# Editing a nanobody against a Bacillota HPr family phosphocarrier

The nanobody covers a surface of an HPr family phosphocarrier from Bacillota in which helices, bearing serine, valine and methionine side chains, adjoin loops of mixed polarity. All structures and outcomes are model predictions, untested by experiment.

Target: MIVRELEVLNELGFHSRVACRITRSAGEFQSSVHVKKNGQSFDLKNVTGVMMANAKHGDVVTVEIEGPDEEAAAAAMEKLFAEKFGER

Starting nanobody: QVQLQESGGGLVQAGGSLRLSCAASGSLSSILATGWYRQAPGKQRELVAHSFRGIFTNYADSVKGRFTISRDNAKNTVYLQMNSLKPEDTAVYYCNAETLRPGNVIDEYWGQGTQVTVSS

Predicted starting complex, target first:
């Protein structure tokens, strides 16, 4: 299992189009990808899961990745967050 | 299928307020999210306010503290309350609604837009 602390750098945070980008990226991997927040776990392979995490600009979220391709999945998540999901 | 119609736009002096309404037809029970976008001449359409099922909201930094998105489920209507308006808020404002299908597929529905003009 890989654990990463990732900052939400885009101005609008987690909204529907970001959720689509996240689920598309996470869905390429067999590994599970979850955000942990306030004792709850949110599945980043599900649009509703991403939206329920309710991450805002400037939030640092804990991302847990576990599975056979977890290193590649973690690298993809790091890149996606660093690129601001292609937004401002 | 959802159809959206905006109203409430117009000419207002800087510092003034407007409330935009977006009347929806069709079923809103499957609505994942609603939002307001705006487009100024020569610029790309930008998300201004987003509401996930009425429980979480997100705002562009340029409007935080001044704009509020809300929803009246009984009237099938989404609102944008716009306070402390500035000339740079001048744009066509579009209502947006989104539904979620299996497989993380989001369908988007758009209104025709309403003009907001803020004079200095």
């Amino acid at each position: 299992m890989i654990v990463r602390e990732l900052e939400v750098l885009n101005e609008l945070g987690f909204h529907s189009r970001v959720a689509c980008r996240i689920t598309r990226s996470a869905g390429e991997f067999q590994s599970s990808v979850h955000v942990k927040k306030n004792g709850q776990s949110f599945d980043l392979k599900n649009v509703t899961g991403v939206m329920m995490a309710n991450a805002k600009h400037g939030d640092v979220v804990t991302v847990e990745i576990e599975g056979p391709d977890e290193e590649a999945a973690a690298a993809a998540m790091e890149k996606l967050f660093a690129e601001k999901f292609g937004e401002r | 299928q959802v159809q959206l119609q905006e109203s409430g736009g117009g000419l207002v002096q800087a510092g003034g307020s407007l409330r935009l309404s977006c009347a929806a037809s069709g079923s809103l029970s499957s609505i994942l999210a609603t939002g307001w976008y705006r487009q100024a001449p020569g610029k790309q359409r930008e998300l201004v306010a987003h509401s996930f099922r009425g429980i979480f909201t997100n705002y562009a930094d340029s409007v935080k503290g001044r704009f509020t998105i809300s929803r009246d489920n009984a009237k099938n209507t989404v609102y944008l309350q716009m306070n402390s308006l500035k000339p740079e808020d001048t744009a066509v404002y579009y209502c947006n609604a989104e539904t979620l299908r299996p497989g993380n597929v989001i369908d988007e529905y758009w209104g025709q837009g309403t003009q907001v003009t803020v004079s200095s």

Numbering is sequential along each chain, not an antibody scheme. Edits are always in the binder, and each variant is made from, and compared with, the best design so far.

## His50Leu, Asn104Trp and Glu108Trp

His50 in CDR2 touches target His15 and hydrogen-bonds to Ser16. In CDR3, Asn104 contacts target Thr23 and bonds to the Lys45 and Val47 backbone, while Glu108 forms a salt bridge with Arg17. The variant is predicted to be a far worse binder. It docks differently, with Leu50 on target Val47, Trp104 on Gln40 and Met52, and Trp108 on Asn46, perhaps because the polar anchors are gone.

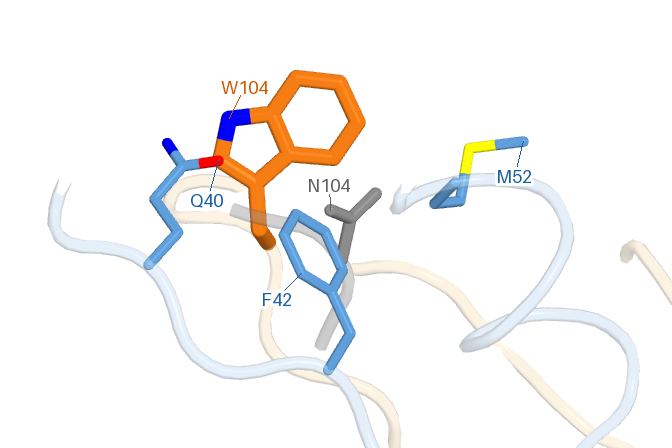
Asn104Trp near target Gln40, Phe42 and Met52, with the old binder laid onto the new pose (old side chain gray, new orange, target blue). Here and below, any dashes link polar atoms that lie close in one sampled model; the discussion ignores those that don't recur across predictions.

## Ala33Leu, Phe52Leu and Asn104Lys

Ala33 in CDR1 grazes target Ser16, Phe52 in CDR2 rests on Met51 and Met52, and Asn104 holds the target backbone. The variant loses much of its predicted affinity. No reliable pose emerges, so the cause is unresolved.

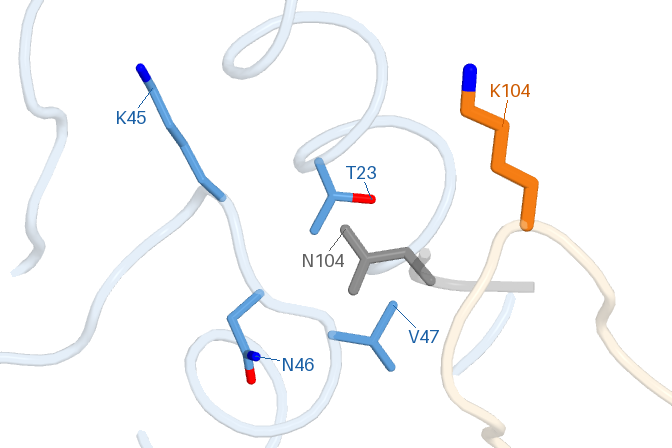
Asn104Lys laid onto the earlier pose, near target Thr23, Lys45, Asn46 and Val47.

## Ile55Lys, Phe56Leu and Asn58Met

In CDR2, Ile55 brushes target Met52, Phe56 lies against Met52 and Asn54, and Asn58 bonds to the Leu12 backbone. Against the best design so far, modelled binding is weaker. Lys55 has no steady partner, Leu56 keeps both neighbors, and Met58 meets target Phe14 and His15 without the hydrogen bond, a possible cost.

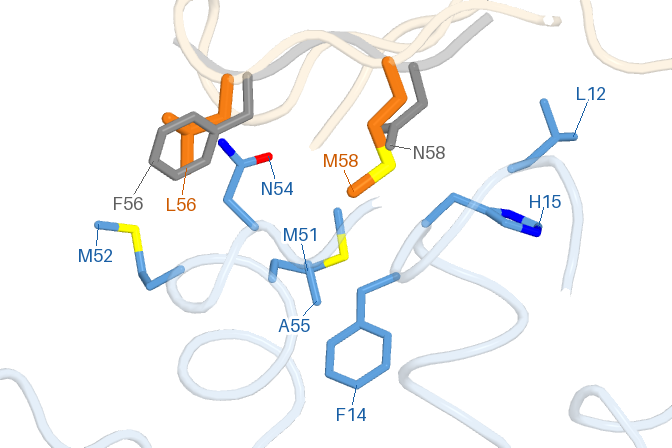
Asn58Met and Phe56Leu near target Leu12, Phe14, His15, Met52 and Asn54.

## Phe52Ala, Leu100Ile and Asn104Phe

Phe52 covers the target's methionine pair, while Leu100 and Asn104 in CDR3 both contact Val47. This variant is expected to bind far more weakly. Its placement is uncertain, but removing both a ring and a hydrogen-bonding amide plausibly contributes.

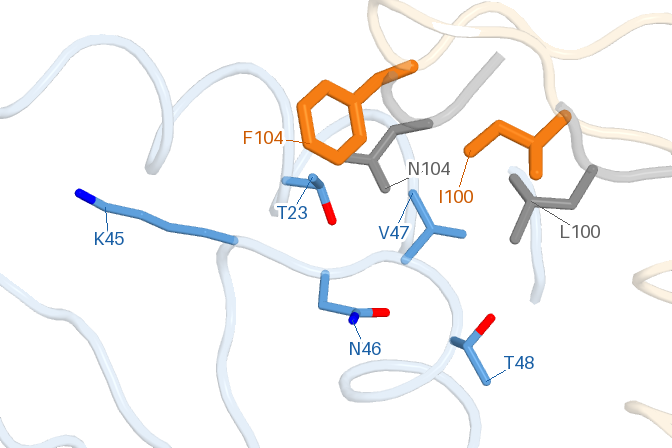
Asn104Phe and Leu100Ile near target Thr23, Lys45, Val47 and Thr48.

## Leu32Phe

Leu32 in CDR1 only just reaches target Ser16, Val47 and Thr48. With phenylalanine, the binder's predicted hold is stronger, and the edit is carried forward. Phe32 packs against target Val47, Thr48 and Met51, although binder Ile106 leaves Ser16. The larger ring probably fills space over this mostly nonpolar patch.

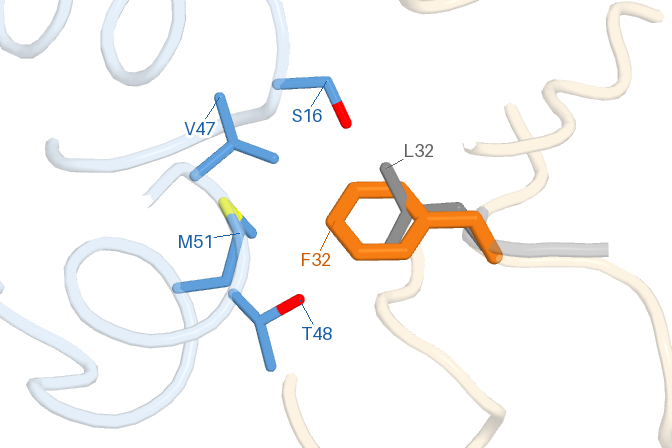
Leu32Phe near target Ser16, Val47, Thr48 and Met51.

## Phe56Trp

Phe56 spans target Met52 and Asn54. Tryptophan gives a worse predicted binder. It retains only Asn54, and binder Leu100 loses target Val47, suggesting that the bulkier ring fits poorly.

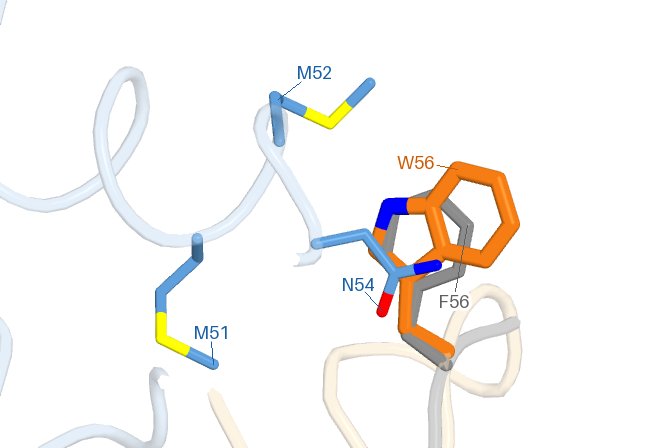
Phe56Trp near target Met51, Met52 and Asn54.

## Thr99Arg

Thr99 in CDR3 has no lasting target contact. The variant roughly keeps its predicted affinity and is not retained. Arg99 also finds no partner, which probably explains the tolerance.

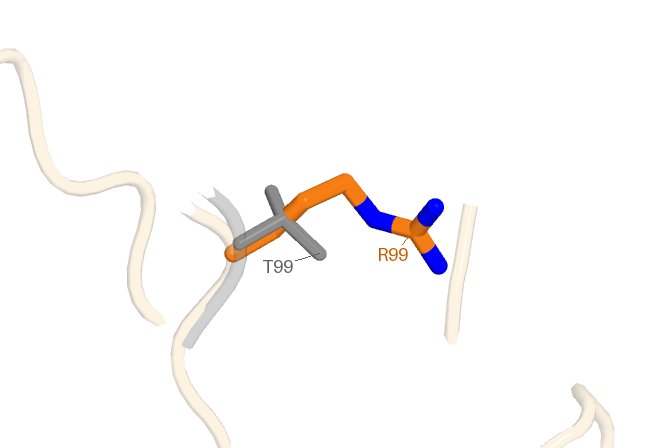
Thr99Arg, with no target residue close enough to draw.

## His50Tyr, Phe52Trp and Ile55Trp

His50 contacts target His15 and Ser16, Phe52 covers Met51 and Met52, and Ile55 skims Met52. Computed binding is weaker than in the best design so far. Tyr50 adds target Met51 and a bond to the Ser16 backbone, while Trp55 remains marginal. Trp52 reaches target Thr48 as binder Phe32 loses it, so the rings may compete for space.

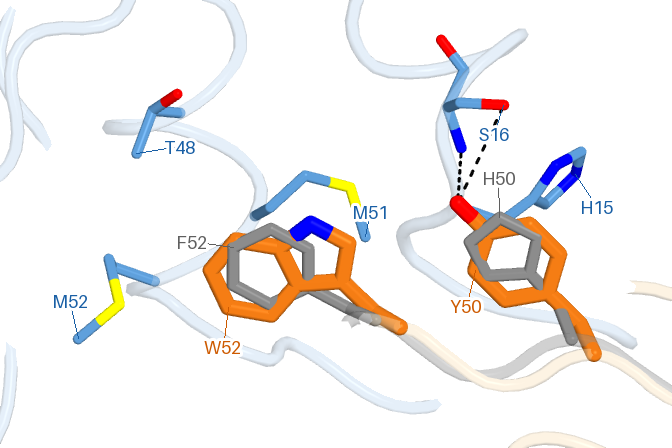
His50Tyr and Phe52Trp near target His15, Ser16, Thr48, Met51 and Met52.

## Tyr59Ile

Tyr59 in CDR2 lightly touches target Glu11 and Leu12. The variant and the best design so far are predicted to bind about equally, and the edit is dropped. Ile59 grazes only Leu12, and binder Asn58 gains a bond to the target Phe14 backbone without evident benefit.

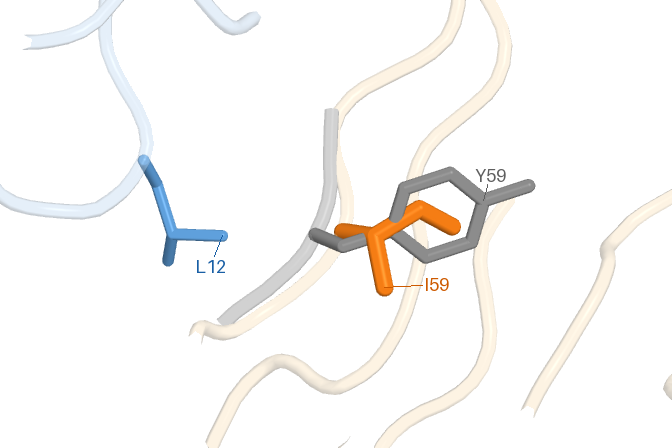
Tyr59Ile beside target Leu12.

## Tyr59Phe

This edit removes the hydroxyl from Tyr59, at the fringe of target Glu11 and Leu12. The modelled hold is essentially unchanged, and tyrosine stays. Both light contacts persist, though binder Leu100 loses target Val47. The hydroxyl appears dispensable.

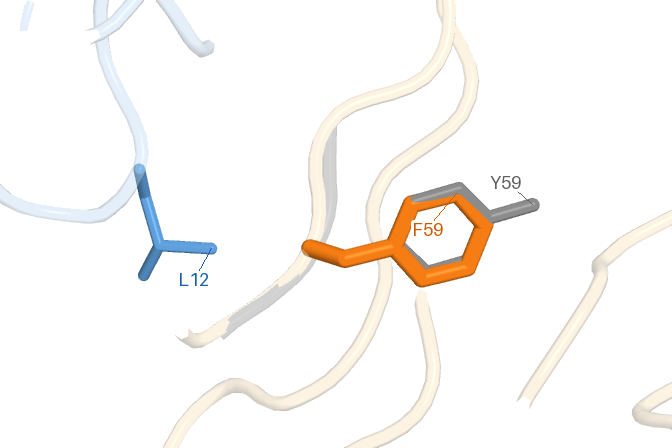
Tyr59Phe beside target Leu12.

## Ile55Pro

Ile55 makes glancing contact with target Met52. Proline is predicted to be a neutral change and is not kept. It has no steady contact, suggesting that isoleucine contributes little.

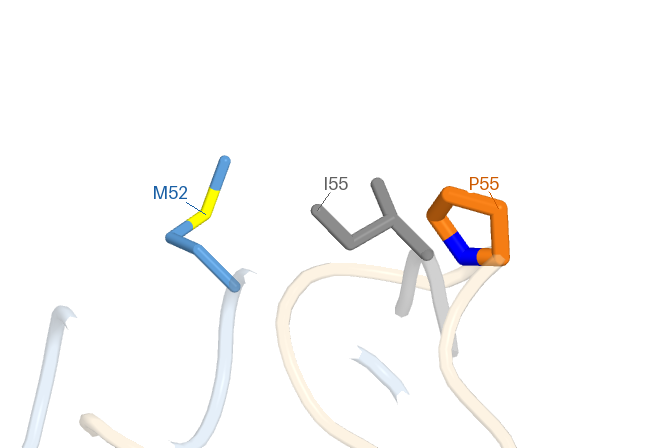
Ile55Pro near target Met52.

## Phe56Lys, Asn58Phe and Glu98Ser

Phe56 sits on target Met52 and Asn54, Asn58 touches and bonds to Leu12, and Glu98 in CDR3 hydrogen-bonds to Ser16. Predicted affinity falls sharply. No dependable pose results, possibly because ring packing and hydrogen bonds are removed together.

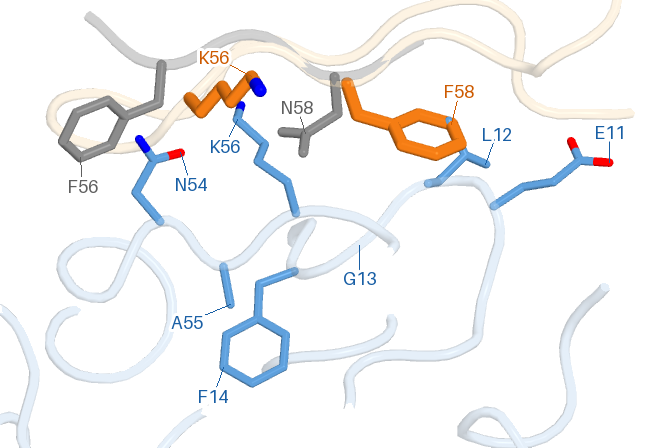
Asn58Phe and Phe56Lys laid onto the earlier pose, near target Leu12, Phe14, Asn54 and Lys56.

## Phe52Trp, Phe56Trp and Thr57Ile

Both phenylalanines contact target Met52, and Thr57 in CDR2 bonds to Lys56 through its backbone. Relative to the best design so far, computed binding is far weaker. Ile57 keeps that bond, but Trp56 loses Met52, and Trp52 again gains target Thr48 as binder Phe32 loses it. Binder Asn58 switches its bond from target Leu12 to Lys56. Crowding may explain these shifts.

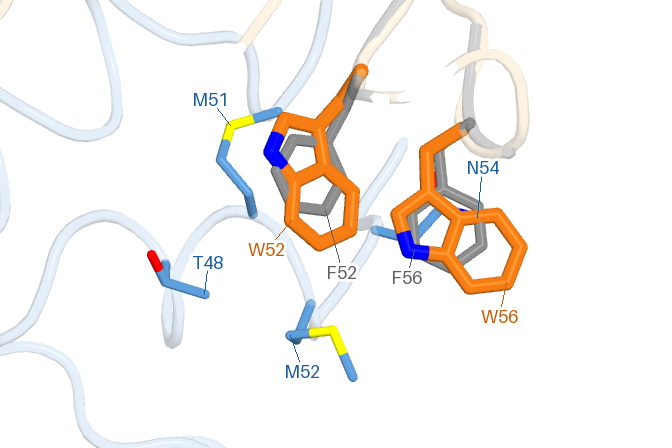
Phe52Trp and Phe56Trp near target Thr48, Met51, Met52 and Asn54.

## Tyr59Arg

Tyr59 lies at the margin of target Glu11 and Leu12. With arginine, the binder is expected to bind about as well, and the edit is left out. Arg59 grazes the same residues without a salt bridge, consistent with a peripheral position.

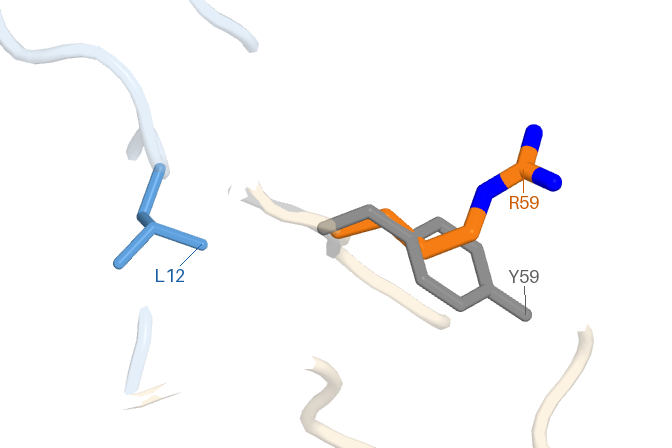
Tyr59Arg beside target Leu12.

## Ala33Leu, Phe56Asn and Tyr59Arg

Ala33 and Tyr59 lightly touch target Ser16 and Glu11/Leu12, respectively, and Phe56 covers Met52 and Asn54. The predicted hold is far weaker. Asn56 loses Met52, and Arg59 has no steady contact. Leu33 presses on target Ser16, possibly displacing binder His50, which loses that partner, and binder Tyr37 leaves target Arg17. Since Tyr59Arg alone is neutral, the other edits are likelier causes.

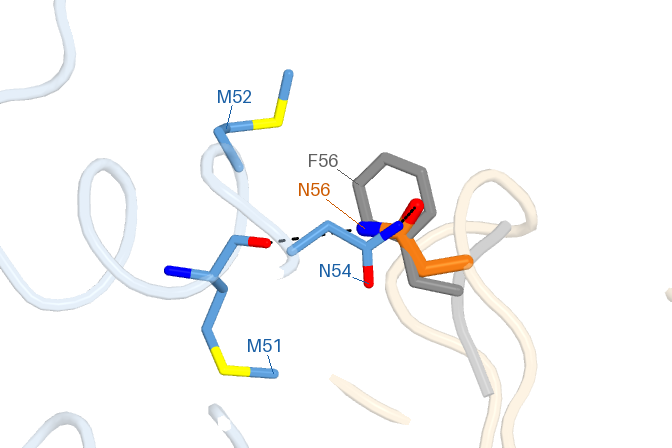
Phe56Asn near target Met51, Met52 and Asn54.

## Phe56Gln, Asn58Gly and Leu100Pro

The original residues contact target Met52/Asn54, Leu12 and Val47, respectively. The model rates the variant a far worse binder. It yields no trustworthy pose, and lost packing cannot be separated from the backbone effects of glycine and proline.

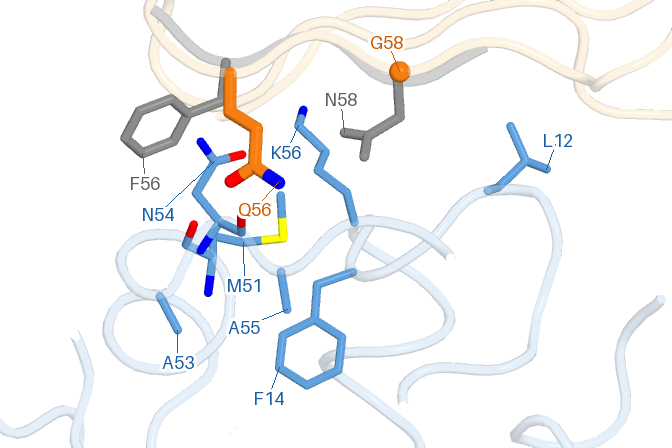
Phe56Gln and Asn58Gly laid onto the earlier pose, near target Leu12, Phe14, Met51 and Asn54.

## Phe32Tyr

Phe32 rests on target Val47, Thr48 and Met51. The variant keeps about the same predicted affinity, so phenylalanine remains. Tyr32 retains Val47 and Met51 and hydrogen-bonds to Thr48. Binder Tyr37 gains a bond to target Arg17, while Leu100 loses Val47. The shared ring probably matters more than the hydroxyl.

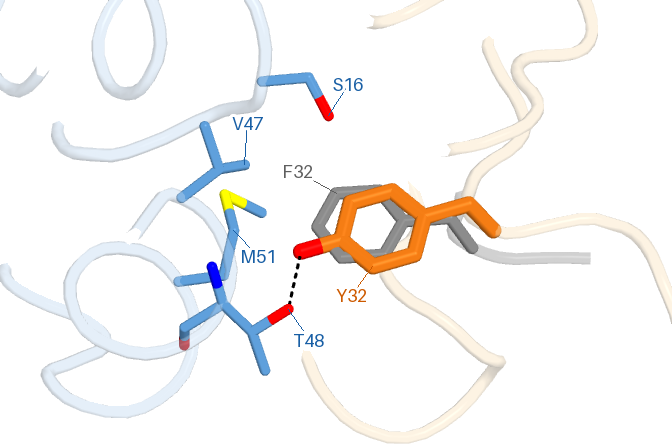
Phe32Tyr near target Ser16, Val47, Thr48 and Met51.

## Phe56Leu

Phe56, over target Met52 and Asn54, is now changed to leucine alone. Against the best design so far, modelled binding is weaker. Leu56 touches the same residues, so the contacts do not explain the loss, though a flat ring may fit more closely.

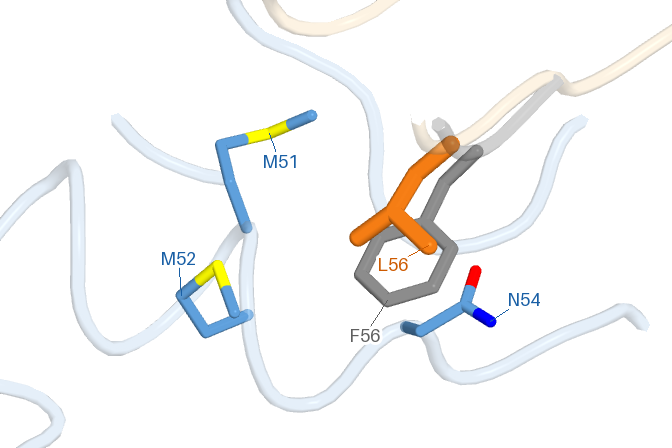
Phe56Leu near target Met51, Met52 and Asn54.

## Ile31Leu, Thr57Ser and Glu108Asp

Ile31 in CDR1 has no steady contact, Thr57 bonds through its backbone to target Lys56, and Glu108 pairs with Arg17. The variant is predicted to bind more tightly, and all three edits are kept. Ser57 preserves the backbone bond, while neither Leu31 nor the shorter Asp108 steadily touches the target. The contacts do not account for the gain, and no single edit can be credited.

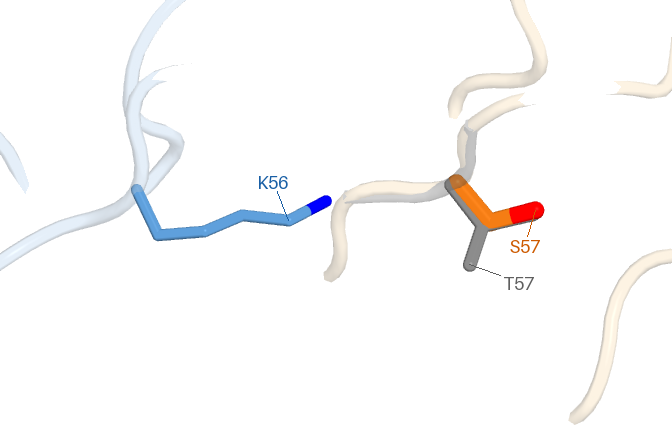
Thr57Ser beside target Lys56.

## The resulting design

The best design overall carries Ile31Leu, Leu32Phe, Thr57Ser and Glu108Asp. Its interface is confidently modelled, and its predicted binding is far better than that of the start.

Final nanobody: QVQLQESGGGLVQAGGSLRLSCAASGSLSSLFATGWYRQAPGKQRELVAHSFRGIFSNYADSVKGRFTISRDNAKNTVYLQMNSLKPEDTAVYYCNAETLRPGNVIDDYWGQGTQVTVSS

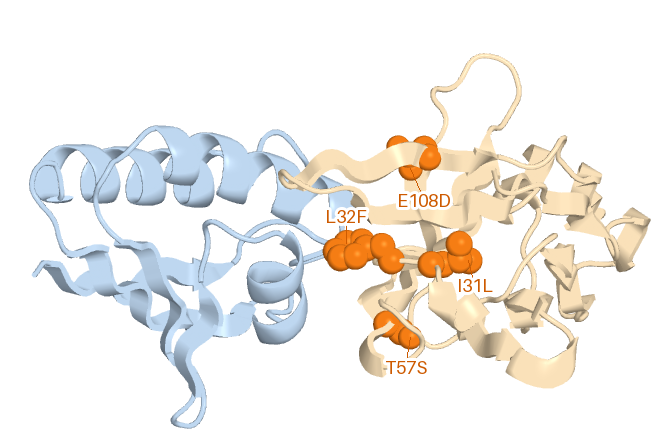
The final complex, with the target pale blue, the binder pale orange and the changed side chains as orange spheres.

## What the target wants from a binder

The predictions favor moderately sized aromatic rings over target Val47, Thr48, Met51 and Met52. Binder position 32 takes phenylalanine or tyrosine, and position 56 favors phenylalanine over leucine or tryptophan. Phe52 completes this cover, although it is only ever edited in combination.

Polar binder residues appear to anchor the pose: His50 and Glu98 at target Ser16, Asn58 at the Leu12 backbone, and Asn104 at the Lys45 and Val47 backbone. These too lack isolated tests. Binder Leu47, Leu100 and Ile106 add nonpolar packing on target Leu12/His15, Val47 and Cys20, respectively, while the backbones of Ser57 and Asp61 bond to target Lys56 and Glu11.

Binder positions 55, 59 and 99 tolerate the single edits tried, and the salt bridge to target Arg17 appears dispensable. The predictions argue against replacing Phe56, enlarging several CDR2 side chains at once, or trading the polar anchors for hydrophobic bulk.